Changing a minibinder against a PTS EIIB type-3 domain

The target, a PTS EIIB type-3 domain-containing protein from Chloroflexota: MIRVLIVCSWGMSTSLLVESMLEAAAARNYTLSVEALSAGEYMDRLDECDVVLIAPQIRHLRKSIEKLAQEAGKPVALIEPFHYATMNGEAVLEQVLLLLQETQEGQAQP

The starting binder, a helical miniprotein of 82 residues: SPRRRRVMAVAAQIRAVQIEAMERSARARPSERDRIMEETRREFSRIVRANPDPEVAQYAEGKTLVIEAYVEQLEEKEAAAN

The two are predicted to dock like this:
Amino acid sequence: MIRVLIVCSWGMSTSLLVESMLEAAAARNYTLSVEALSAGEYMDRLDECDVVLIAPQIRHLRKSIEKLAQEAGKPVALIEPFHYATMNGEAVLEQVLLLLQETQEGQAQP
Amino acid sequence: SPRRRRVMAVAAQIRAVQIEAMERSARARPSERDRIMEETRREFSRIVRANPDPEVAQYAEGKTLVIEAYVEQLEEKEAAAN
Repeated sequence: MIRVLIVCSWGMSTSLLVESMLEAAAARNYTLSVEALSAGEYMDRLDECDVVLIAPQIRHLRKSIEKLAQEAGKPVALIEPFHYATMNGEAVLEQVLLLLQETQEGQAQP
Repeated sequence: SPRRRRVMAVAAQIRAVQIEAMERSARARPSERDRIMEETRREFSRIVRANPDPEVAQYAEGKTLVIEAYVEQLEEKEAAAN
């Protein structure tokens, strides 16, 4: 199971994106959990996820979210604004998969 | 409900304006992007005034922020290219 946490400002756009991501994951036989939380909610939930994504509307908080996620050992990225705008869950899922690959490569031990 | 249908229809209108603005900005010279953004803000303002539901105003503001994020990304990539 891949557990994704999206830090966002709330709205229809994030909900539609989450649905699109879940559909893309099912089509590729990934078990995916996606939860969207506000900037005031996410800090207590970092241990419950594998990947953190940042919605473009709150990019002004990017540095603080990245610091906390890094301290918790979690890969983090800003959702590509075009993929967010178009609700392209397949493309955002690919962002997640690349982040996980990069984390595994960086942590690989013989 | 009639209100939900109206809000959903207006949200689709705003999203179409947003996507067009992002595509125009990608094709435009950097010097034209401020003008594209100003035109887009005026269009959002027109839609919000015609549809004074608070959800419409909140939605338009969110889409403005997404366009801004996209333009910043374009400019970062262009600066990194050399």

The site includes the target's hydrophobic Met12, Pro56, Pro81, Phe82, Tyr84 and Ala85, its polar Ser13 and Gln57, and its charged Arg59 and Glu80. The binder meets it with helices 1 and 3. All structures and binding effects here are computed, not measured, and may be mistaken. Each mutant is made from and compared with the incumbent, the best design so far.

What happens when I19T in helix 1 joins Y59F and E72L in helix 3?

Prediction: affinity is lower. In the starting binder, Ile19 grazes target Ala85 and Thr86, Tyr59 rests on target Met12, and Glu72 forms a salt bridge with target Arg59. Leucine cannot supply that charge pair, a plausible cost, but the mutant has no reliable modelled placement from which to assign blame.

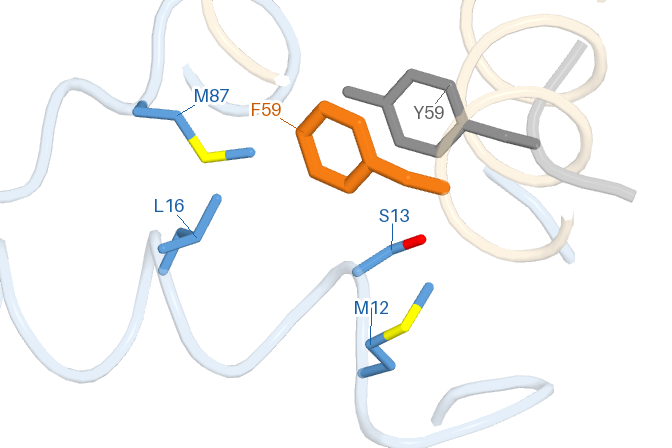
Y59F beside target Met12, Ser13, Leu16 and Met87, with the old side chain gray, the new one orange and target residues blue. In every panel, a dashed line is a polar contact in that particular model; a bond that most other predictions lack is treated as absent in the text.

How does the binder fare with E23K, V66I and Q73R?

Prediction: a large loss, with no dependable bound structure. Binder Val66 normally sits against target Gln57, Pro81 and Tyr84, where isoleucine's extra carbon may not fit. The changes also replace Gln73, which hydrogen-bonds to target Glu80, and reverse the charge of Glu23 at the edge of target Phe82. Any of them could contribute.

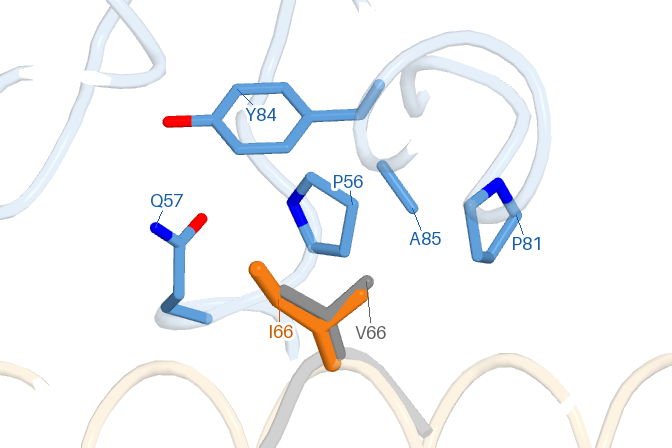
V66I with target Pro56, Gln57, Pro81, Tyr84 and Ala85.

What do Y59F, G62F and E72T do together in helix 3?

Prediction: affinity is far lower, and the binding position is uncertain. Again the binder gives up the Tyr59 hydroxyl near target Met12 and the Glu72 charge facing target Arg59. Gly62, which only brushes target Gln57, acquires a bulky ring that might crowd the surface. The starting design remains the incumbent.

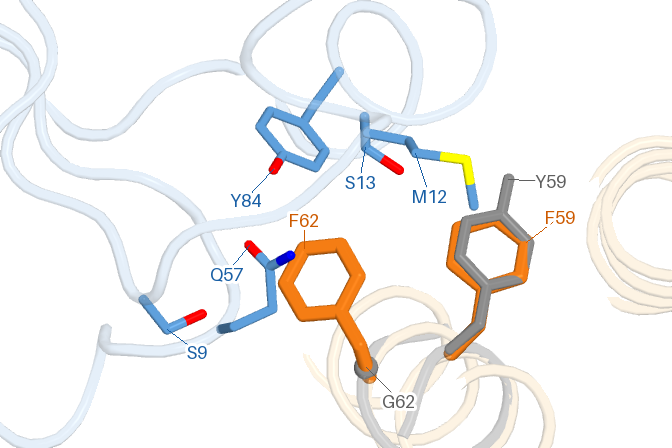
Y59F and G62F, overlaid on the earlier design's pose, near target Met12, Ser13 and Gln57.

What follows from A11Q in helix 1 and Y70R in helix 3?

Prediction: a large loss. Binder Ala11 hardly reaches target Met12, whereas Tyr70 lies against target Pro81 and Phe82. Arginine's charge seems a poor partner for those nonpolar rings, although the mutant yields no trustworthy complex to check this against.

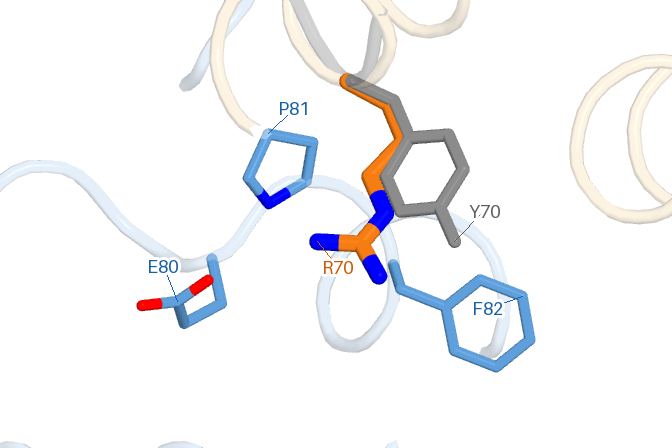
Y70R, overlaid on the earlier design's pose, with target Glu80, Pro81 and Phe82.

What is the effect of R15Q alone, in helix 1?

Prediction: a gain. Binder Arg15 only skims target Leu16 and Ala85, but Gln15 hydrogen-bonds to the Ala85 backbone, and binder Val66 now packs against Ala85 too. The shorter, neutral amide appears to have the right reach for that backbone. R15Q is carried forward in the new incumbent.

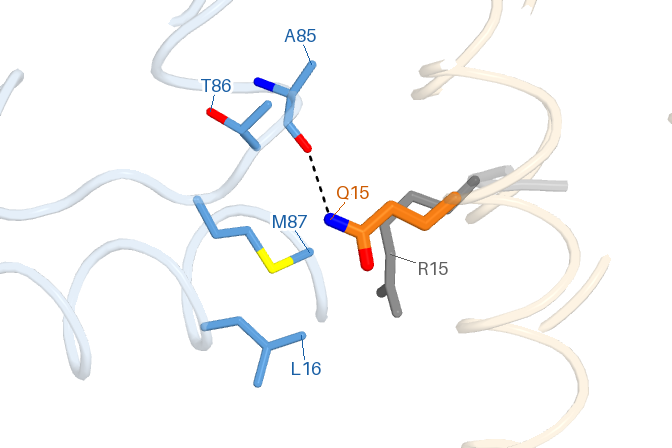
R15Q among target Leu16, Ala85, Thr86 and Met87.

Does M37K, in helix 2, make a difference?

Prediction: affinity is about the same. Neither methionine nor lysine here keeps contact with the target. Elsewhere, binder Met22 picks up target Pro81 while Ile19 and Val66 slip off target Ala85, with little net effect. The incumbent stays.

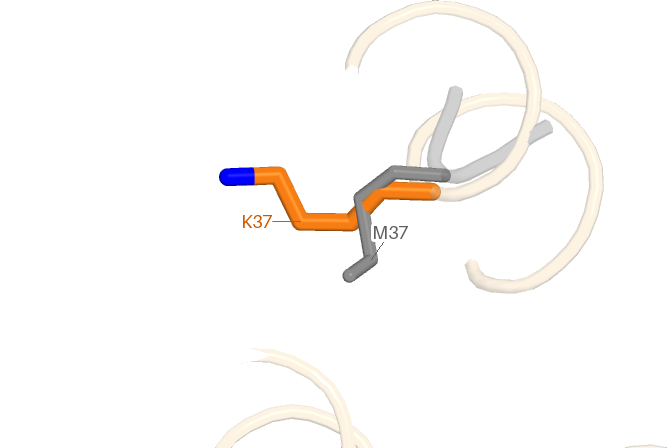
M37K, with no target residue near enough to draw.

Where do Q15Y, E55L and L65F leave the binder?

Prediction: at lower affinity. Binder Tyr15 leans on target Met87 in place of the hydrogen bond to Ala85. In helix 3, Leu55 loses the contact that Glu55 has with target Met12, while Phe65 preserves leucine's packing on target Gln57 and the backbone hydrogen bond to Arg59. The changes at 15 and 55 are thus the likelier causes.

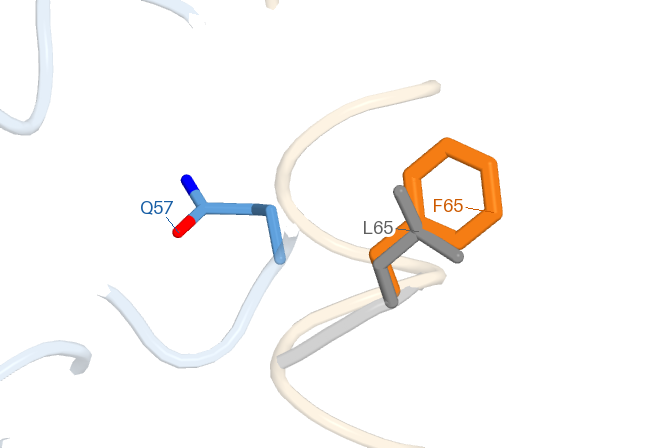
L65F next to target Gln57.

What comes of R4M and Q15R, both in helix 1?

Prediction: a large loss. Binder position 4 has no lasting target contact with either residue. The restored Arg15 rests on target Met87 without glutamine's bond to Ala85, and binder Glu55 leaves target Met12. This fits the earlier preference for Gln15, though R4M may add to the cost.

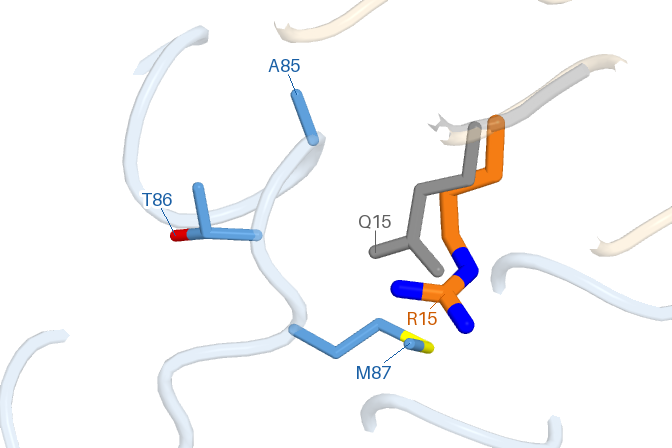
Q15R with target Ala85, Thr86 and Met87.

How do Q18E in helix 1 and Y70F in helix 3 compare with the incumbent?

Prediction: affinity is higher. Binder Glu18 packs on target Ala85 as glutamine does, and Phe70 retains tyrosine's contacts with target Pro81 and Phe82. Packing also appears between binder Met8 and target Leu16, and between binder Glu72 and target Arg59. Dropping the hydroxyl may suit the nonpolar rings, but neither change can be credited separately. Both enter the incumbent.

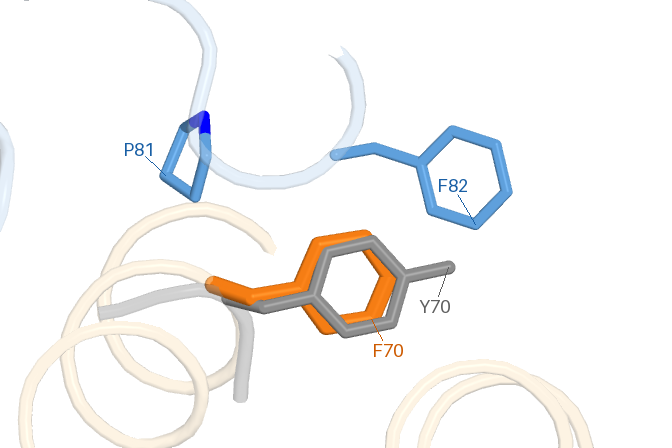
Y70F against target Pro81 and Phe82.

What about F70H with E78D, in helix 3?

Prediction: a loss. Binder His70 keeps target Pro81 but loses Phe82, and the binder's contacts with target Met12, Ser13 and Leu16 thin out. Position 78 stays clear of the target either way, so the smaller, more polar ring at 70 is the probable cause.

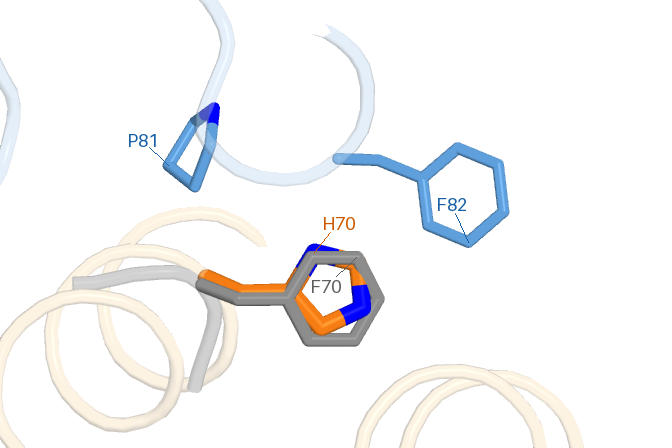
F70H beside target Pro81 and Phe82.

How does helix 3 respond to E68Y, F70V and Q73M?

Prediction: affinity is much lower. Binder Tyr68 gives up glutamate's salt bridge with target Arg59, and Met73 gives up glutamine's hydrogen bond to target Glu80. Val70 still touches target Pro81 and Phe82, but binder Leu65, Val66 and Ala69 each lose an interaction. Removing partners from the target's charged residues plausibly unsettles the helix's fit.

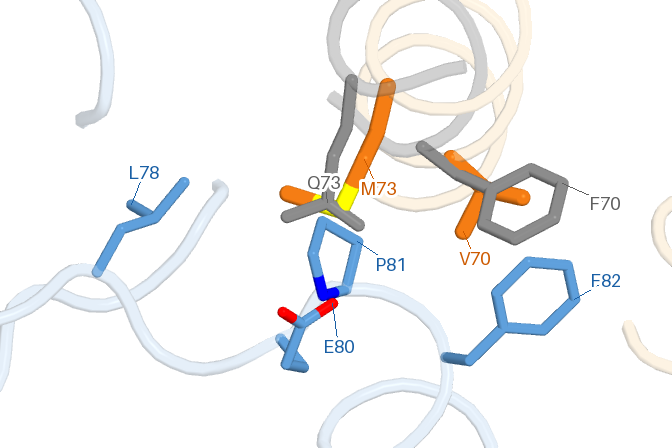
Q73M and F70V with target Leu78, Glu80, Pro81 and Phe82.

What does E18M do by itself in helix 1?

Prediction: a loss. Binder Met18 packs on target Ala85 just as glutamate does, so the local contact does not explain it. Farther away, binder Met8, Ile19 and Glu55 let go of target Leu16, Thr86 and Met12, respectively. Glutamate may help indirectly, by influencing how the binder sits.

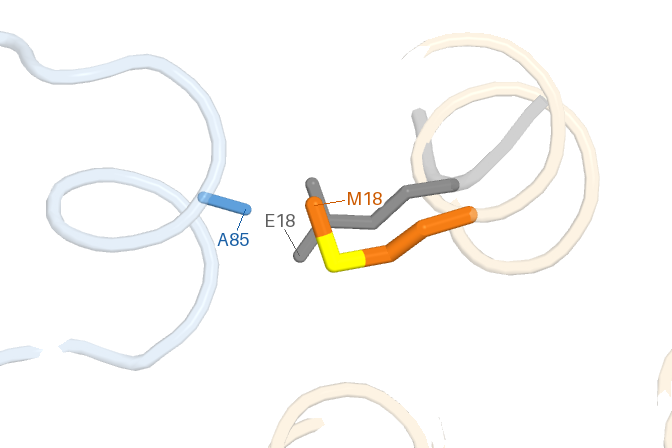
E18M next to target Ala85.

What results from the neighboring helix 3 changes E68D and A69V?

Prediction: affinity is lower. Binder Asp68, a carbon shorter than glutamate, no longer pairs with target Arg59. Val69 retains alanine's contacts with target Pro56, Arg59 and Pro81, yet the hydrogen bonds from binder Leu65 to Arg59 and from Gln73 to target Glu80 disappear. Valine's bulk may push the helix outward, or the shorter acid may secure it less well.

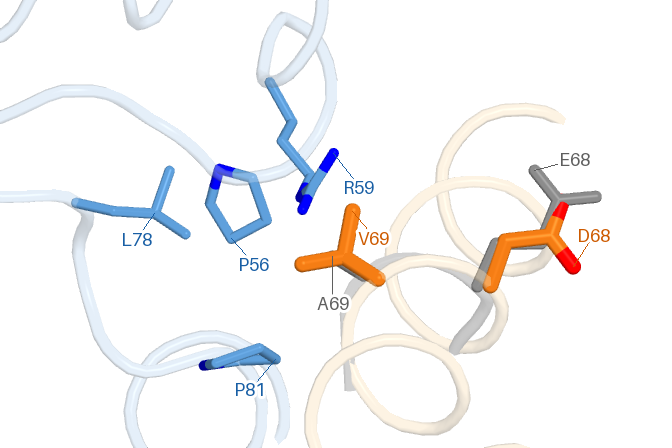
A69V and E68D near target Pro56, Arg59 and Pro81.

How do G62E, K63A and K77R, along helix 3, affect binding?

Prediction: a gain. Binder Arg77 forms a salt bridge with target Glu80, where lysine has no steady contact. Glu62 brushes target Ser9, Ser13 and Gln57, while Ala63 sheds lysine's by now faint contacts, and Val66 leaves Gln57. The new charge pair is the most evident explanation, though it is not tested alone. The incumbent takes all three changes.

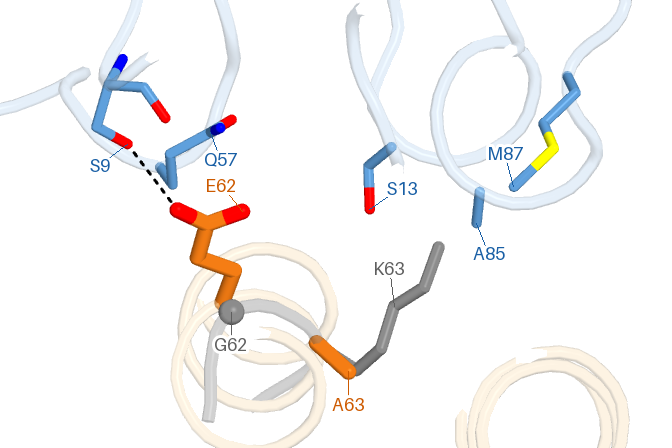
G62E and K63A with target Ser9, Ser13, Gln57, Ala85 and Met87.

What is the result of Q15L and E18I in helix 1 with L65Y in helix 3?

Prediction: a large loss. Binder Leu15 cannot make glutamine's hydrogen bond to target Ala85, and Ile18 hardly touches that residue. Tyr65 maintains leucine's interactions with target Gln57 and Arg59, which points toward the helix 1 changes. Added hydrophobicity does not seem to replace well-placed polar side chains here.

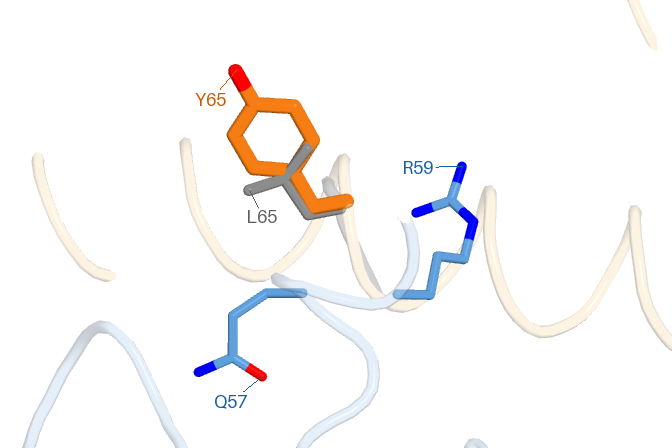
L65Y beside target Gln57 and Arg59.

What do E62D and A69S bring to helix 3?

Prediction: a loss, which the contacts do not account for. Binder Asp62 gains packing and a hydrogen bond with target Gln57. Ser69 keeps alanine's contacts and adds a hydrogen bond to the backbone of target Pro56. Burying polar groups costs them their bonds to water, which could outweigh what they gain.

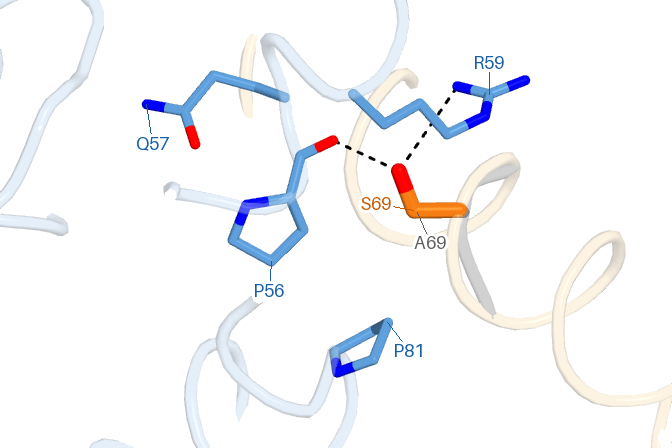
A69S among target Pro56, Gln57, Arg59 and Pro81.

What happens with M22E alone, in helix 1?

Prediction: affinity is far lower, and no convincing bound arrangement emerges. In the incumbent, binder Met22 lies on target Phe82 and Ala85. Glutamate would bring a charge to this hydrophobic patch, and since it is the only change, the position appears to need a nonpolar side chain.

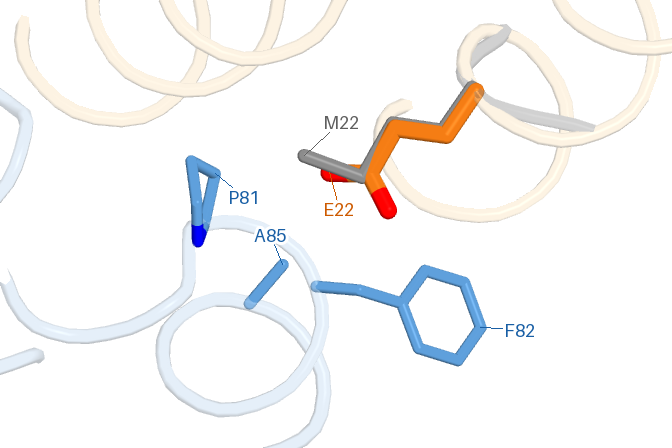
M22E, overlaid on the earlier design's pose, with target Pro81, Phe82 and Ala85.

How does helix 1 take E18I together with I19S?

Prediction: a large loss. The incumbent's Ile19 packs on target Phe82 and Thr86, but the small, polar serine merely grazes Thr86. Binder Ile18 again makes little contact with target Ala85, and Gln15 loses its hydrogen bond there. Together the changes seem to loosen this whole stretch of helix.

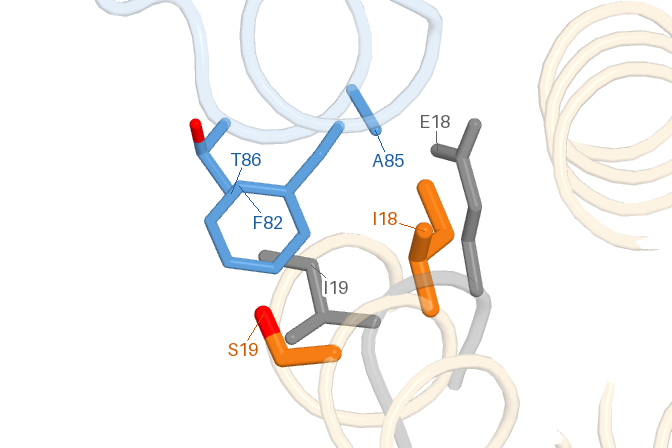
I19S and E18I near target Phe82, Ala85 and Thr86.

What does E62S do on its own in helix 3?

Prediction: affinity is essentially unchanged, so the incumbent stays. Binder Ser62 replaces glutamate's glancing contacts with a hydrogen bond to target Gln57, and Val66 regains its packing on Gln57. This suggests that glutamate at 62 is not essential, and that an extra hydrogen bond need not improve a design.

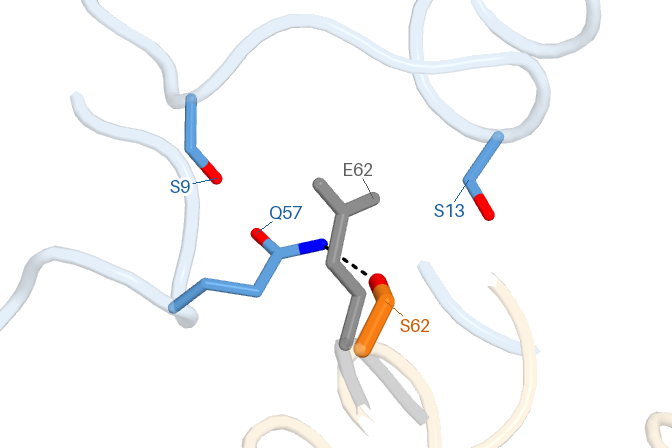
E62S with target Ser9, Ser13 and Gln57.

The best design overall carries R15Q, Q18E, G62E, K63A, Y70F and K77R. Its predicted affinity is far higher than the starting binder's, and its interface is modelled with confidence.

Its sequence: SPRRRRVMAVAAQIQAVEIEAMERSARARPSERDRIMEETRREFSRIVRANPDPEVAQYAEEATLVIEAFVEQLEEREAAAN

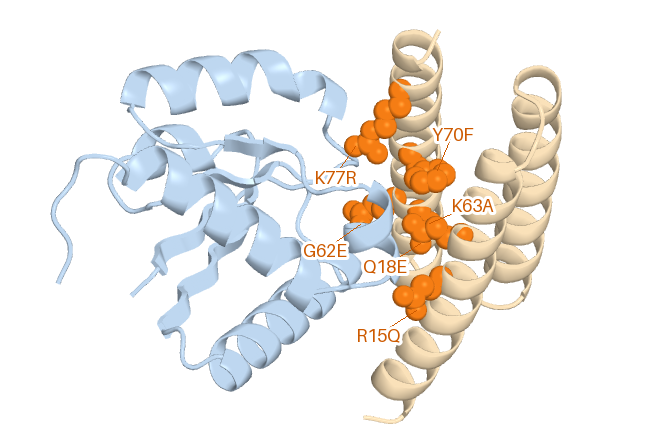
The final complex, with the target pale blue, the binder pale orange and side chains that differ from the start as orange spheres.

Against this target, the predictions favor a nonpolar center: binder Ile19, Met22 and Phe70 around target Phe82, with compact Val66 and Ala69 against target Pro56 and Pro81. Around it they favor polar groups of the right reach: binder Gln15 for the backbone of target Ala85, Glu18 beside that residue, Glu72 and probably Glu68 near target Arg59, and Gln73 and Arg77 for target Glu80. Binder Val7 and Tyr59 cover target Met12, while Leu65 packs on target Gln57 and makes a backbone hydrogen bond with Arg59.

The predictions disfavor a charge at binder position 22 and methionine at 18. Less certainly, because these changes come in groups, they disfavor polar replacements at 19, 69 and 70, extra bulk at 66 and 69, and hydrophobic replacements for the polar partners. Lysine at 37 and serine at 62 appear to be tolerated.